# Shaping a nanobody against a Sphingobium NTF2 family protein

The target is a nuclear transport factor 2 (NTF2) family protein from Sphingobium, or possibly one domain of it. The site is a hydrophobic patch on its beta strands, bordered by polar loops and the C-terminal tail. The structures and binding effects described here may be plausible, but all are computed and none is measured.

Target sequence: MSNSDETFAACARLTAAFAVLVDHHRYEELGELFTEDCRFERPGATLSSRAELVAFMSQRDRAQLTRHLCQPPLIVETGPDEATGITYLAFLQGEAQEGGVGKLTGVTAMAEYHDLFRKTPEGWRIAERRVVPMMMAG

Starting nanobody: QVQLVESGGGLVQAGDSLRLSCAASGRLAGIYSMGWFRQAPGKERERVASINVEWGVTDYADSVKGRFTISRDNAKRTLYLQMNTLKPEDTAVYYCAARDVSRALYWGQGTQVTVSS

Backbone model:
Amino acid sequence: MSNSDETFAACARLTAAFAVLVDHHRYEELGELFTEDCRFERPGATLSSRAELVAFMSQRDRAQLTRHLCQPPLIVETGPDEATGITYLAFLQGEAQEGGVGKLTGVTAMAEYHDLFRKTPEGWRIAERRVVPMMMAG
Amino acid sequence: QVQLVESGGGLVQAGDSLRLSCAASGRLAGIYSMGWFRQAPGKERERVASINVEWGVTDYADSVKGRFTISRDNAKRTLYLQMNTLKPEDTAVYYCAARDVSRALYWGQGTQVTVSS
């Protein structure tokens, strides 16, 4: 695997991991995908550390049934320990039901993640994420 | 079922500010959008502002843009409307609203805002 293939695979793994961890409310593990001094920007919030990100995400309603369906990111290497990425995602919501499969309502948002990835001694991490909503349900 | 209770209305003078609150309780699973509507006497209820719960994206009616700010405190399950530079035409009953993923729209009882000149 070339260096470009290794960088893509590492950054794509972070993107996929985020989607699973946020939807399963595993917020401490989600924080480990980011650098300690990360920046996370979205409408209504700018978070300036891993700790702030985890605290923010921990406020999500755990009764919400959500899925972040992310496409593989477009990755551009910008240096030996740095890359940027754009990830398209569809955000689905549903209602949990006792004893079984929840009720799906459909896609309620389409958005992009604009990411800066940095290679640390512990491996690749998300250093910056800007969430760009593109389309919202009514 | 979600329940919404507004507070913070009252009588103010033109140019004043007022902050409305909406406490949300009950079943919040599936709520994806919250907002404020208003209805003046003899007029149809109109949307004032909305916010997407997950993404924080806001939208405003043209008549209030730049003067009103919607926000939400996720931890306290409270929706706010900061109303600055109030005008007599802002006089209305203000309703908190929530929309769930089944398209149902839930309403609070409303709070009166009266702006005197």

Numbering runs sequentially along each chain, without an antibody scheme. Each round modifies the running best, which begins as this starting nanobody.

## CDR2 and the residues around it

Round 1 makes the change V53I in CDR2, where the valine only grazes target R42. The predicted outcome for binding is essentially no change, so the running best stands. Isoleucine grazes the same arginine, while binder V57 loses its packing against target P43. The extra methylene seems to find little to do.

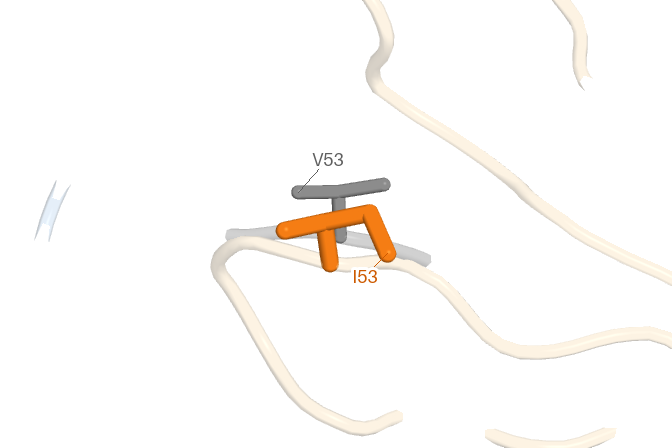
V53I, with no target residue near enough to draw; close-ups show the old side chain in gray, the new one in orange and target residues in blue. Dashes in these pictures mark polar contacts in a single prediction; some don't hold up in repeat predictions, and the text doesn't count them.

Round 2 tries S33I in CDR1, at a serine with no consistent target contact. Given this change, predicted binding stays about level, and serine stays. The isoleucine just reaches target G138, the last residue of the chain, which probably offers too little nonpolar surface to reward it.

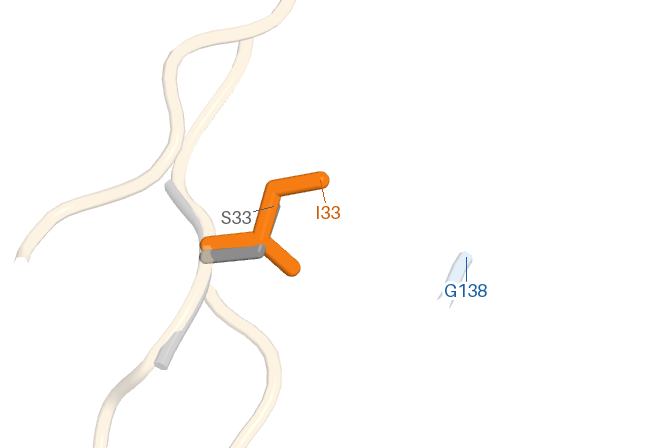
S33I beside target G138.

Round 3 brings V57L to a CDR2 valine that rests against target P43 and P133. Owing to this change, the modelled complex weakens sharply, and valine is kept. The variant cannot be placed reliably on the target, so there are no new contacts to read. Leucine reaches farther and branches later than valine, and may fit poorly against rigid proline rings.

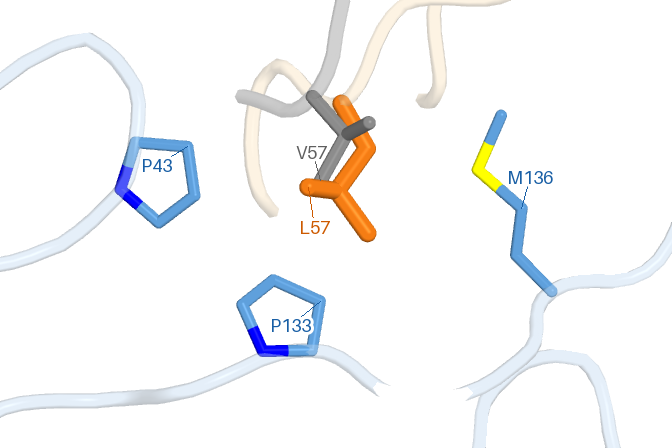
V57L with target P43, P133 and M136.

Round 4 combines I31S and W55E. Binder I31 lightly touches target Q64 and Q93, while W55 makes a backbone hydrogen bond to target R42 and lies against L89, F91, A109, A111, V131 and M136. The predicted effect on binding is strongly detrimental, and neither change is kept. No dependable binding arrangement emerges. Pushing a carboxylate into a hydrophobic patch is the likelier problem, although the pair cannot be separated.

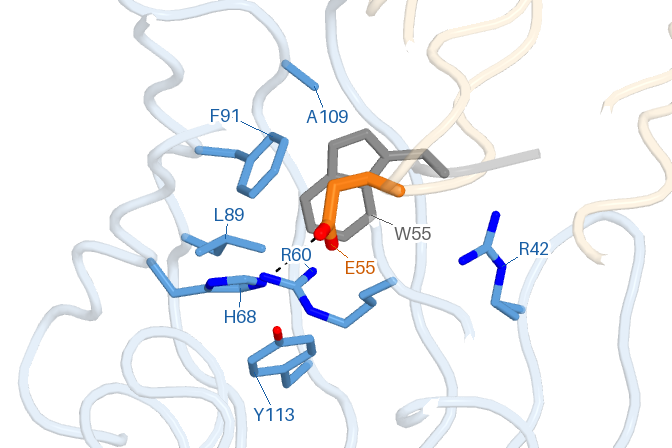
W55E among target residues including R42, L89, F91 and A109.

Round 5 tests R99K in CDR3, where the arginine brushes target G138. Following the change, computed binding is about unaltered, so arginine remains. The lysine and binder Y32 both form hydrogen bonds to the backbone of target G138, while binder A29 loses its packing on target A63. These shifts may offset each other, or bonds to an exposed chain end may simply be worth little.

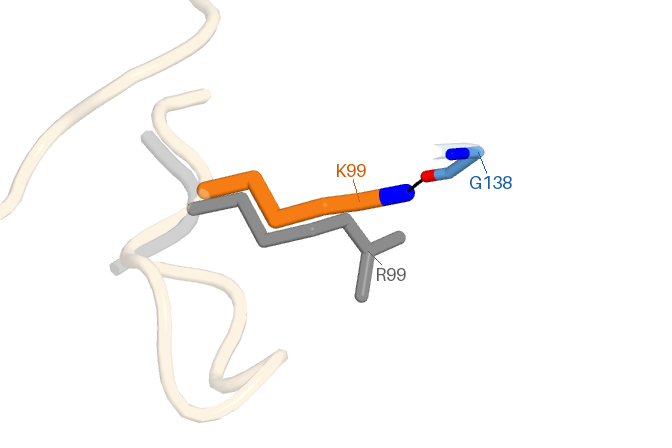
R99K beside target G138.

Round 6 pairs E54T with R99Q. Binder E54 has a salt bridge to target R60, a backbone hydrogen bond to R42 and packing against F91, whereas binder R99 only skims the tail. With both changes, affinity is expected to decrease steeply, and the running best is unchanged. The model settles on no trustworthy pose. I suspect the salt bridge, which a short, neutral threonine cannot make, but R99Q also removes a charge and may contribute.

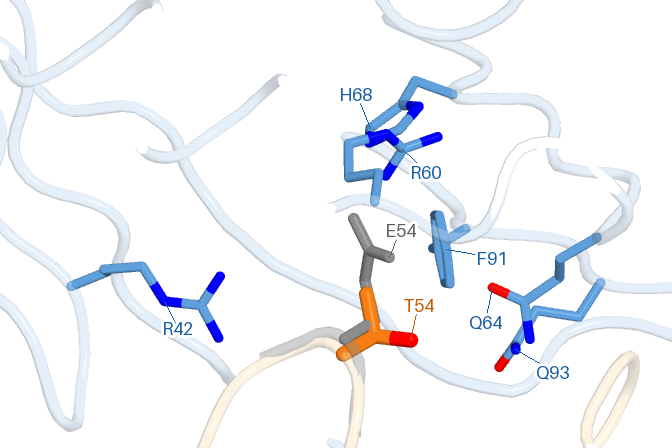
E54T with target residues including R42, R60 and F91.

## CDR1 and CDR3 at the edges of the site

Round 7 introduces G30S in CDR1, at a glycine in marginal contact with target Q64. The predicted outcome for binding is an improvement, and this becomes the running best. The serine itself only brushes target Q93 and G94, but binder A29 gains a backbone hydrogen bond to target Q93, and binder E54 gains a hydrogen bond to target Q64. Serine allows fewer backbone conformations than glycine, so it may help by steadying the loop.

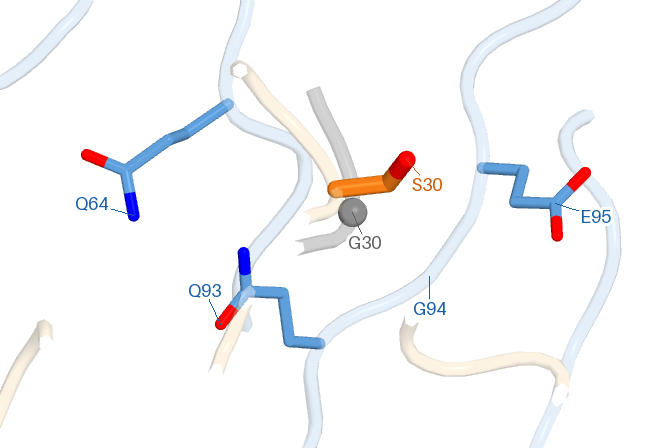
G30S with target Q64, Q93, G94 and E95.

Round 8 tries R99P, again at the arginine that skims target G138. Given this change, predicted binding drops a long way, so it is discarded. Proline makes no lasting target contact. Binder R27 picks up a salt bridge to target E95, but binder A29 loses its bond to target Q93 and binder W55 loses contact with target H68. Since lysine is tolerated here, the likely trouble is proline's constrained backbone distorting the base of CDR3.

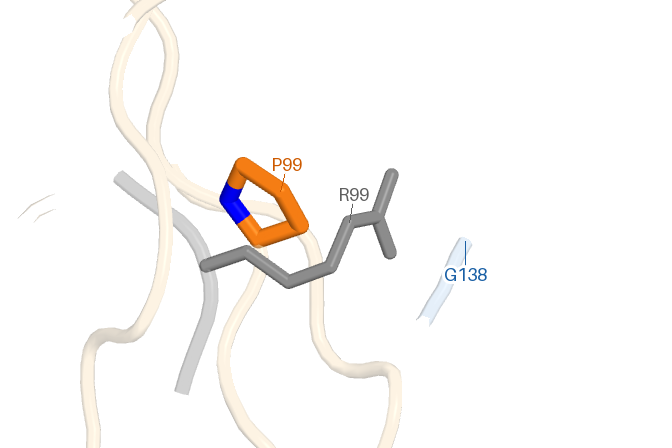
R99P beside target G138.

## The CDR2 tip and the hydrophobic patch

Round 9 makes the change W55F. In the running best, the tryptophan covers target H68, L89, F91, A109, A111, V131 and M136, with a backbone hydrogen bond to R42. Owing to the swap, the modelled complex strengthens, and F55 is carried forward. Phenylalanine sits against target F91, A109, V131 and M136 without the bond to R42, and binder E54 loses its bond to target Q64. These losses do not explain the gain, though the smaller ring may fit with less strain.

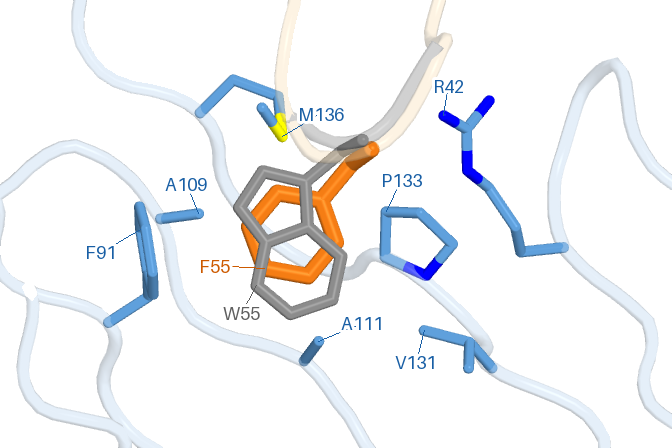
W55F among target residues including F91, A109, V131 and M136.

Round 10 combines A29H and F55V. Binder A29 lies against target A63 and Q64 and makes a backbone hydrogen bond to Q93, while binder F55 occupies the hydrophobic patch. The computed effect on binding is severely detrimental, so both are dropped. There is no reliable pose to inspect. Valine may be too small for the patch, histidine may crowd the target loop, or both.

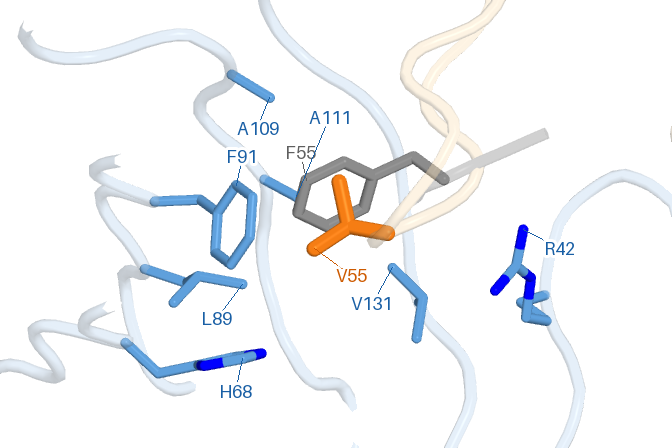
F55V with target residues including F91, A109 and V131.

Round 11 pairs F55Y with G56S, changing the ring on the patch and the adjacent glycine, which grazes target R42 and P43. Following these changes, predicted binding is greatly reduced, and neither is kept. Tyrosine retains the ring's contacts and adds target P133, and serine settles against target P43. Binder Y32 also gains packing on target A137. However, binder A29 loses its bond to target Q93, and framework residues N74 and A75 come away from target Q59. A buried hydroxyl or an altered turn could be shifting the whole nanobody.

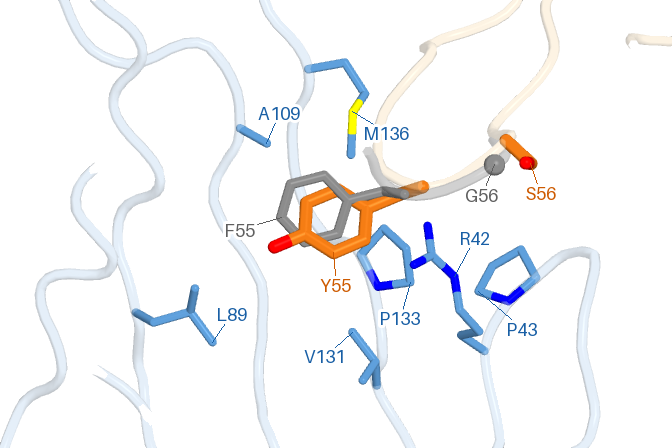
F55Y and G56S with target residues including R42, P43, V131 and P133.

Round 12 tests E54N with F55G, at the glutamate paired with target R60 and the ring lying on target F91, A109, V131 and M136. With this pair, affinity is expected to decrease drastically, and the running best stands. No convincing placement is found. Removing the charge and the hydrophobic anchor together probably leaves CDR2 little to hold on with, though the share of each is unknown.

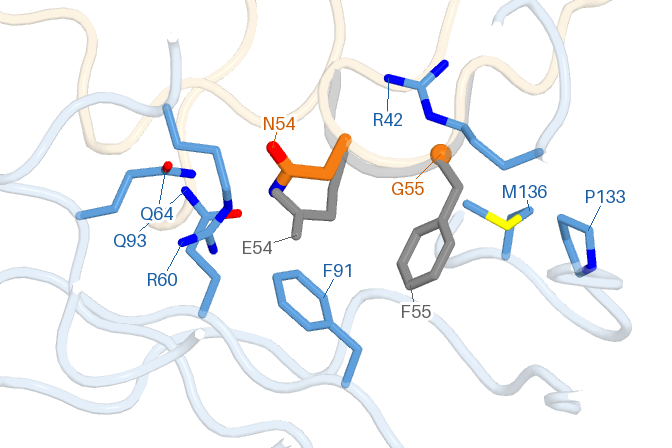
E54N and F55G laid onto the earlier design's pose, with target residues including R42, R60, F91 and M136.

## The target's flanking loops and tail

Round 13 makes two changes, A29G and V53I. Binder A29 touches target A63 and Q64 and bonds to Q93, while binder V53 grazes target R42. The predicted outcome for binding is an improvement, and both join the running best. G29 keeps the backbone bond, and I53 still only grazes the arginine. Elsewhere, binder S30 now rests on target E95, binder I31 makes a backbone hydrogen bond to target Q93, and framework R77 meets target D61. Losing a methyl group may let CDR1 settle closer. That would fit V53I being neutral in round 1, but A29G is not tested alone.

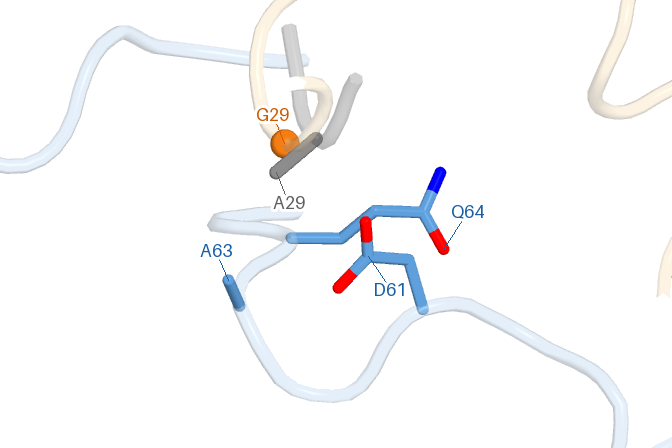
A29G with target D61, A63 and Q64.

Round 14 tries R103K, at a CDR3 arginine with no persistent target contact. Given this change, computed binding stays roughly level, and arginine is retained. Lysine does not engage the target either, so this looks like an exchange of similar charges outside the working interface.

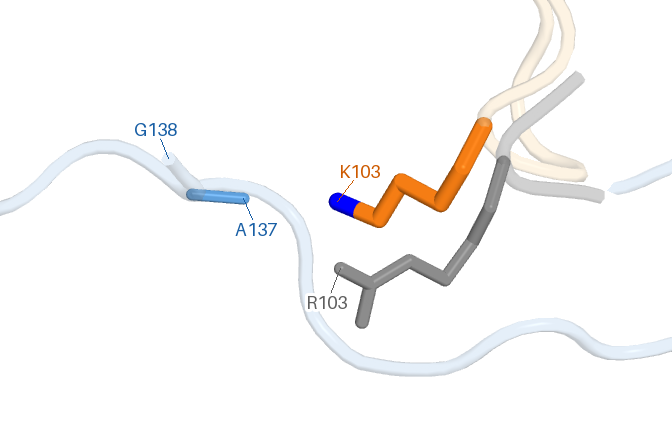
R103K with target A137 and G138.

Round 15 combines S33K and N52Y. Binder S33 has no regular partner on the target, and binder N52 leans on target M136. Owing to the pair, the modelled complex strengthens, and both are carried forward. Lysine donates a hydrogen bond to the backbone of target G138. Tyrosine lies across target M136 and A137 and hydrogen bonds to the A137 backbone, while binder Y32 gains packing on target T108. The longer side chains plausibly hold the tail between them, but neither can be credited alone.

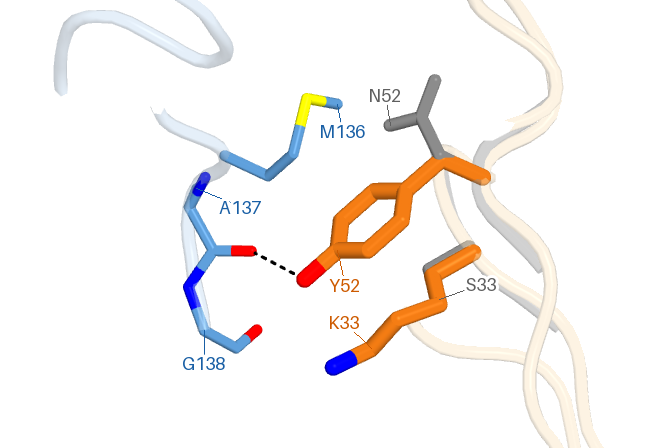
N52Y and S33K with target M136, A137 and G138.

Round 16 tests S30G, at the serine now resting on target E95. The predicted effect on binding is detrimental, so serine stays. Glycine makes only glancing contact with target Q93 and G94, and framework R77 loses a hydrogen bond to the backbone of target Q59. This agrees with round 7 and suggests that serine supplies both a little packing and a better defined loop.

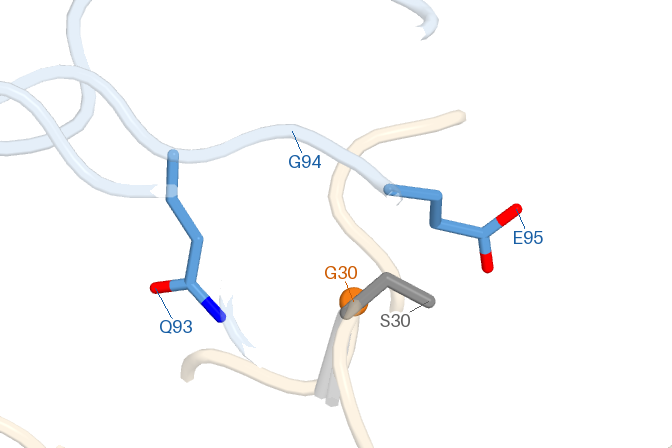
S30G with target Q93, G94 and E95.

Round 17 brings G56I to the CDR2 glycine that skims target R42 and P43. Following the change, predicted binding is heavily reduced, and glycine is kept. Isoleucine presses against target R42, but binder I53 loses a backbone hydrogen bond to that residue and binder Y32 leaves target T108. The turn probably needs glycine's small size or backbone freedom, which could also account for round 11.

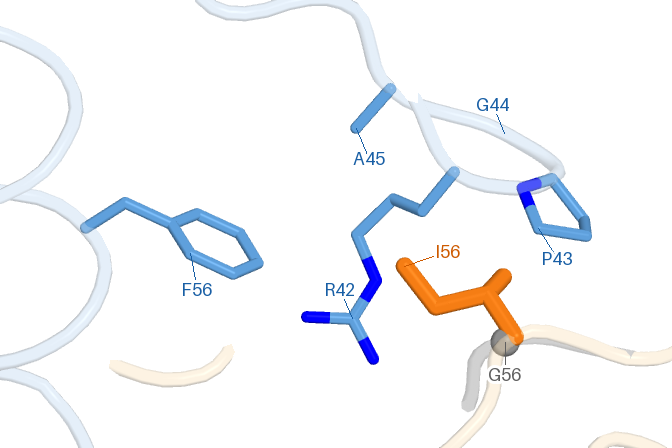
G56I with target R42, P43, G44, A45 and F56.

## The whole interface

The overall best is the design from round 15, which carries A29G, G30S, S33K, N52Y, V53I and W55F. It is predicted to bind far better than the starting nanobody, and its interface is modelled with confidence.

Final nanobody: QVQLVESGGGLVQAGDSLRLSCAASGRLGSIYKMGWFRQAPGKERERVASIYIEFGVTDYADSVKGRFTISRDNAKRTLYLQMNTLKPEDTAVYYCAARDVSRALYWGQGTQVTVSS

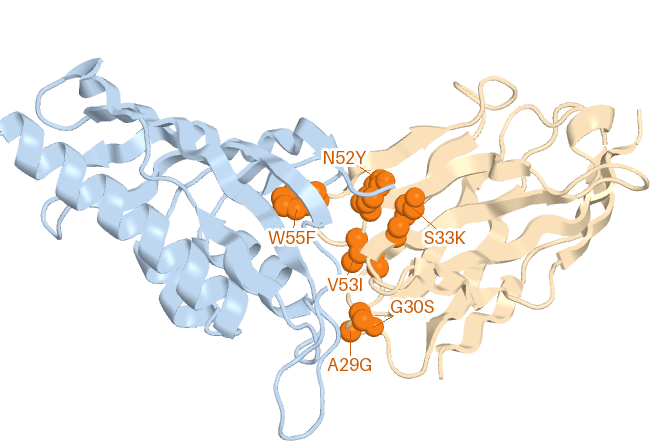
The whole final complex, with the target in pale blue, the binder in pale orange and the side chains that differ from the start as orange spheres.

At the center of the site, the predictions favor a nonpolar aromatic ring at binder position 55, with phenylalanine ahead of tryptophan, lying on target F91, A109, A111, V131 and M136. Beside it they favor glutamate at 54 to pair with target R60, although its replacements are only tested alongside other changes. Glycine at 56 and a compact valine at 57, against target P133 and M136, complete the CDR2 tip.

Around the edges, they favor small residues in CDR1, with glycine at 29 and serine at 30, where the loop makes backbone hydrogen bonds to target Q93 and rests on E95. Binder V101 contacts the same stretch from CDR3. At the target's tail, they favor side chains that can reach its backbone and donate hydrogen bonds, here binder K33 and Y52 as a pair, alongside Y32.

The conservative swaps at binder positions 53, 99 and 103 make little predicted difference alone. The changes to avoid, on these predictions, are extra bulk at 56 or 57, proline at 99, a return to glycine at 30, and probably anything that removes the charge at 54 or the ring at 55.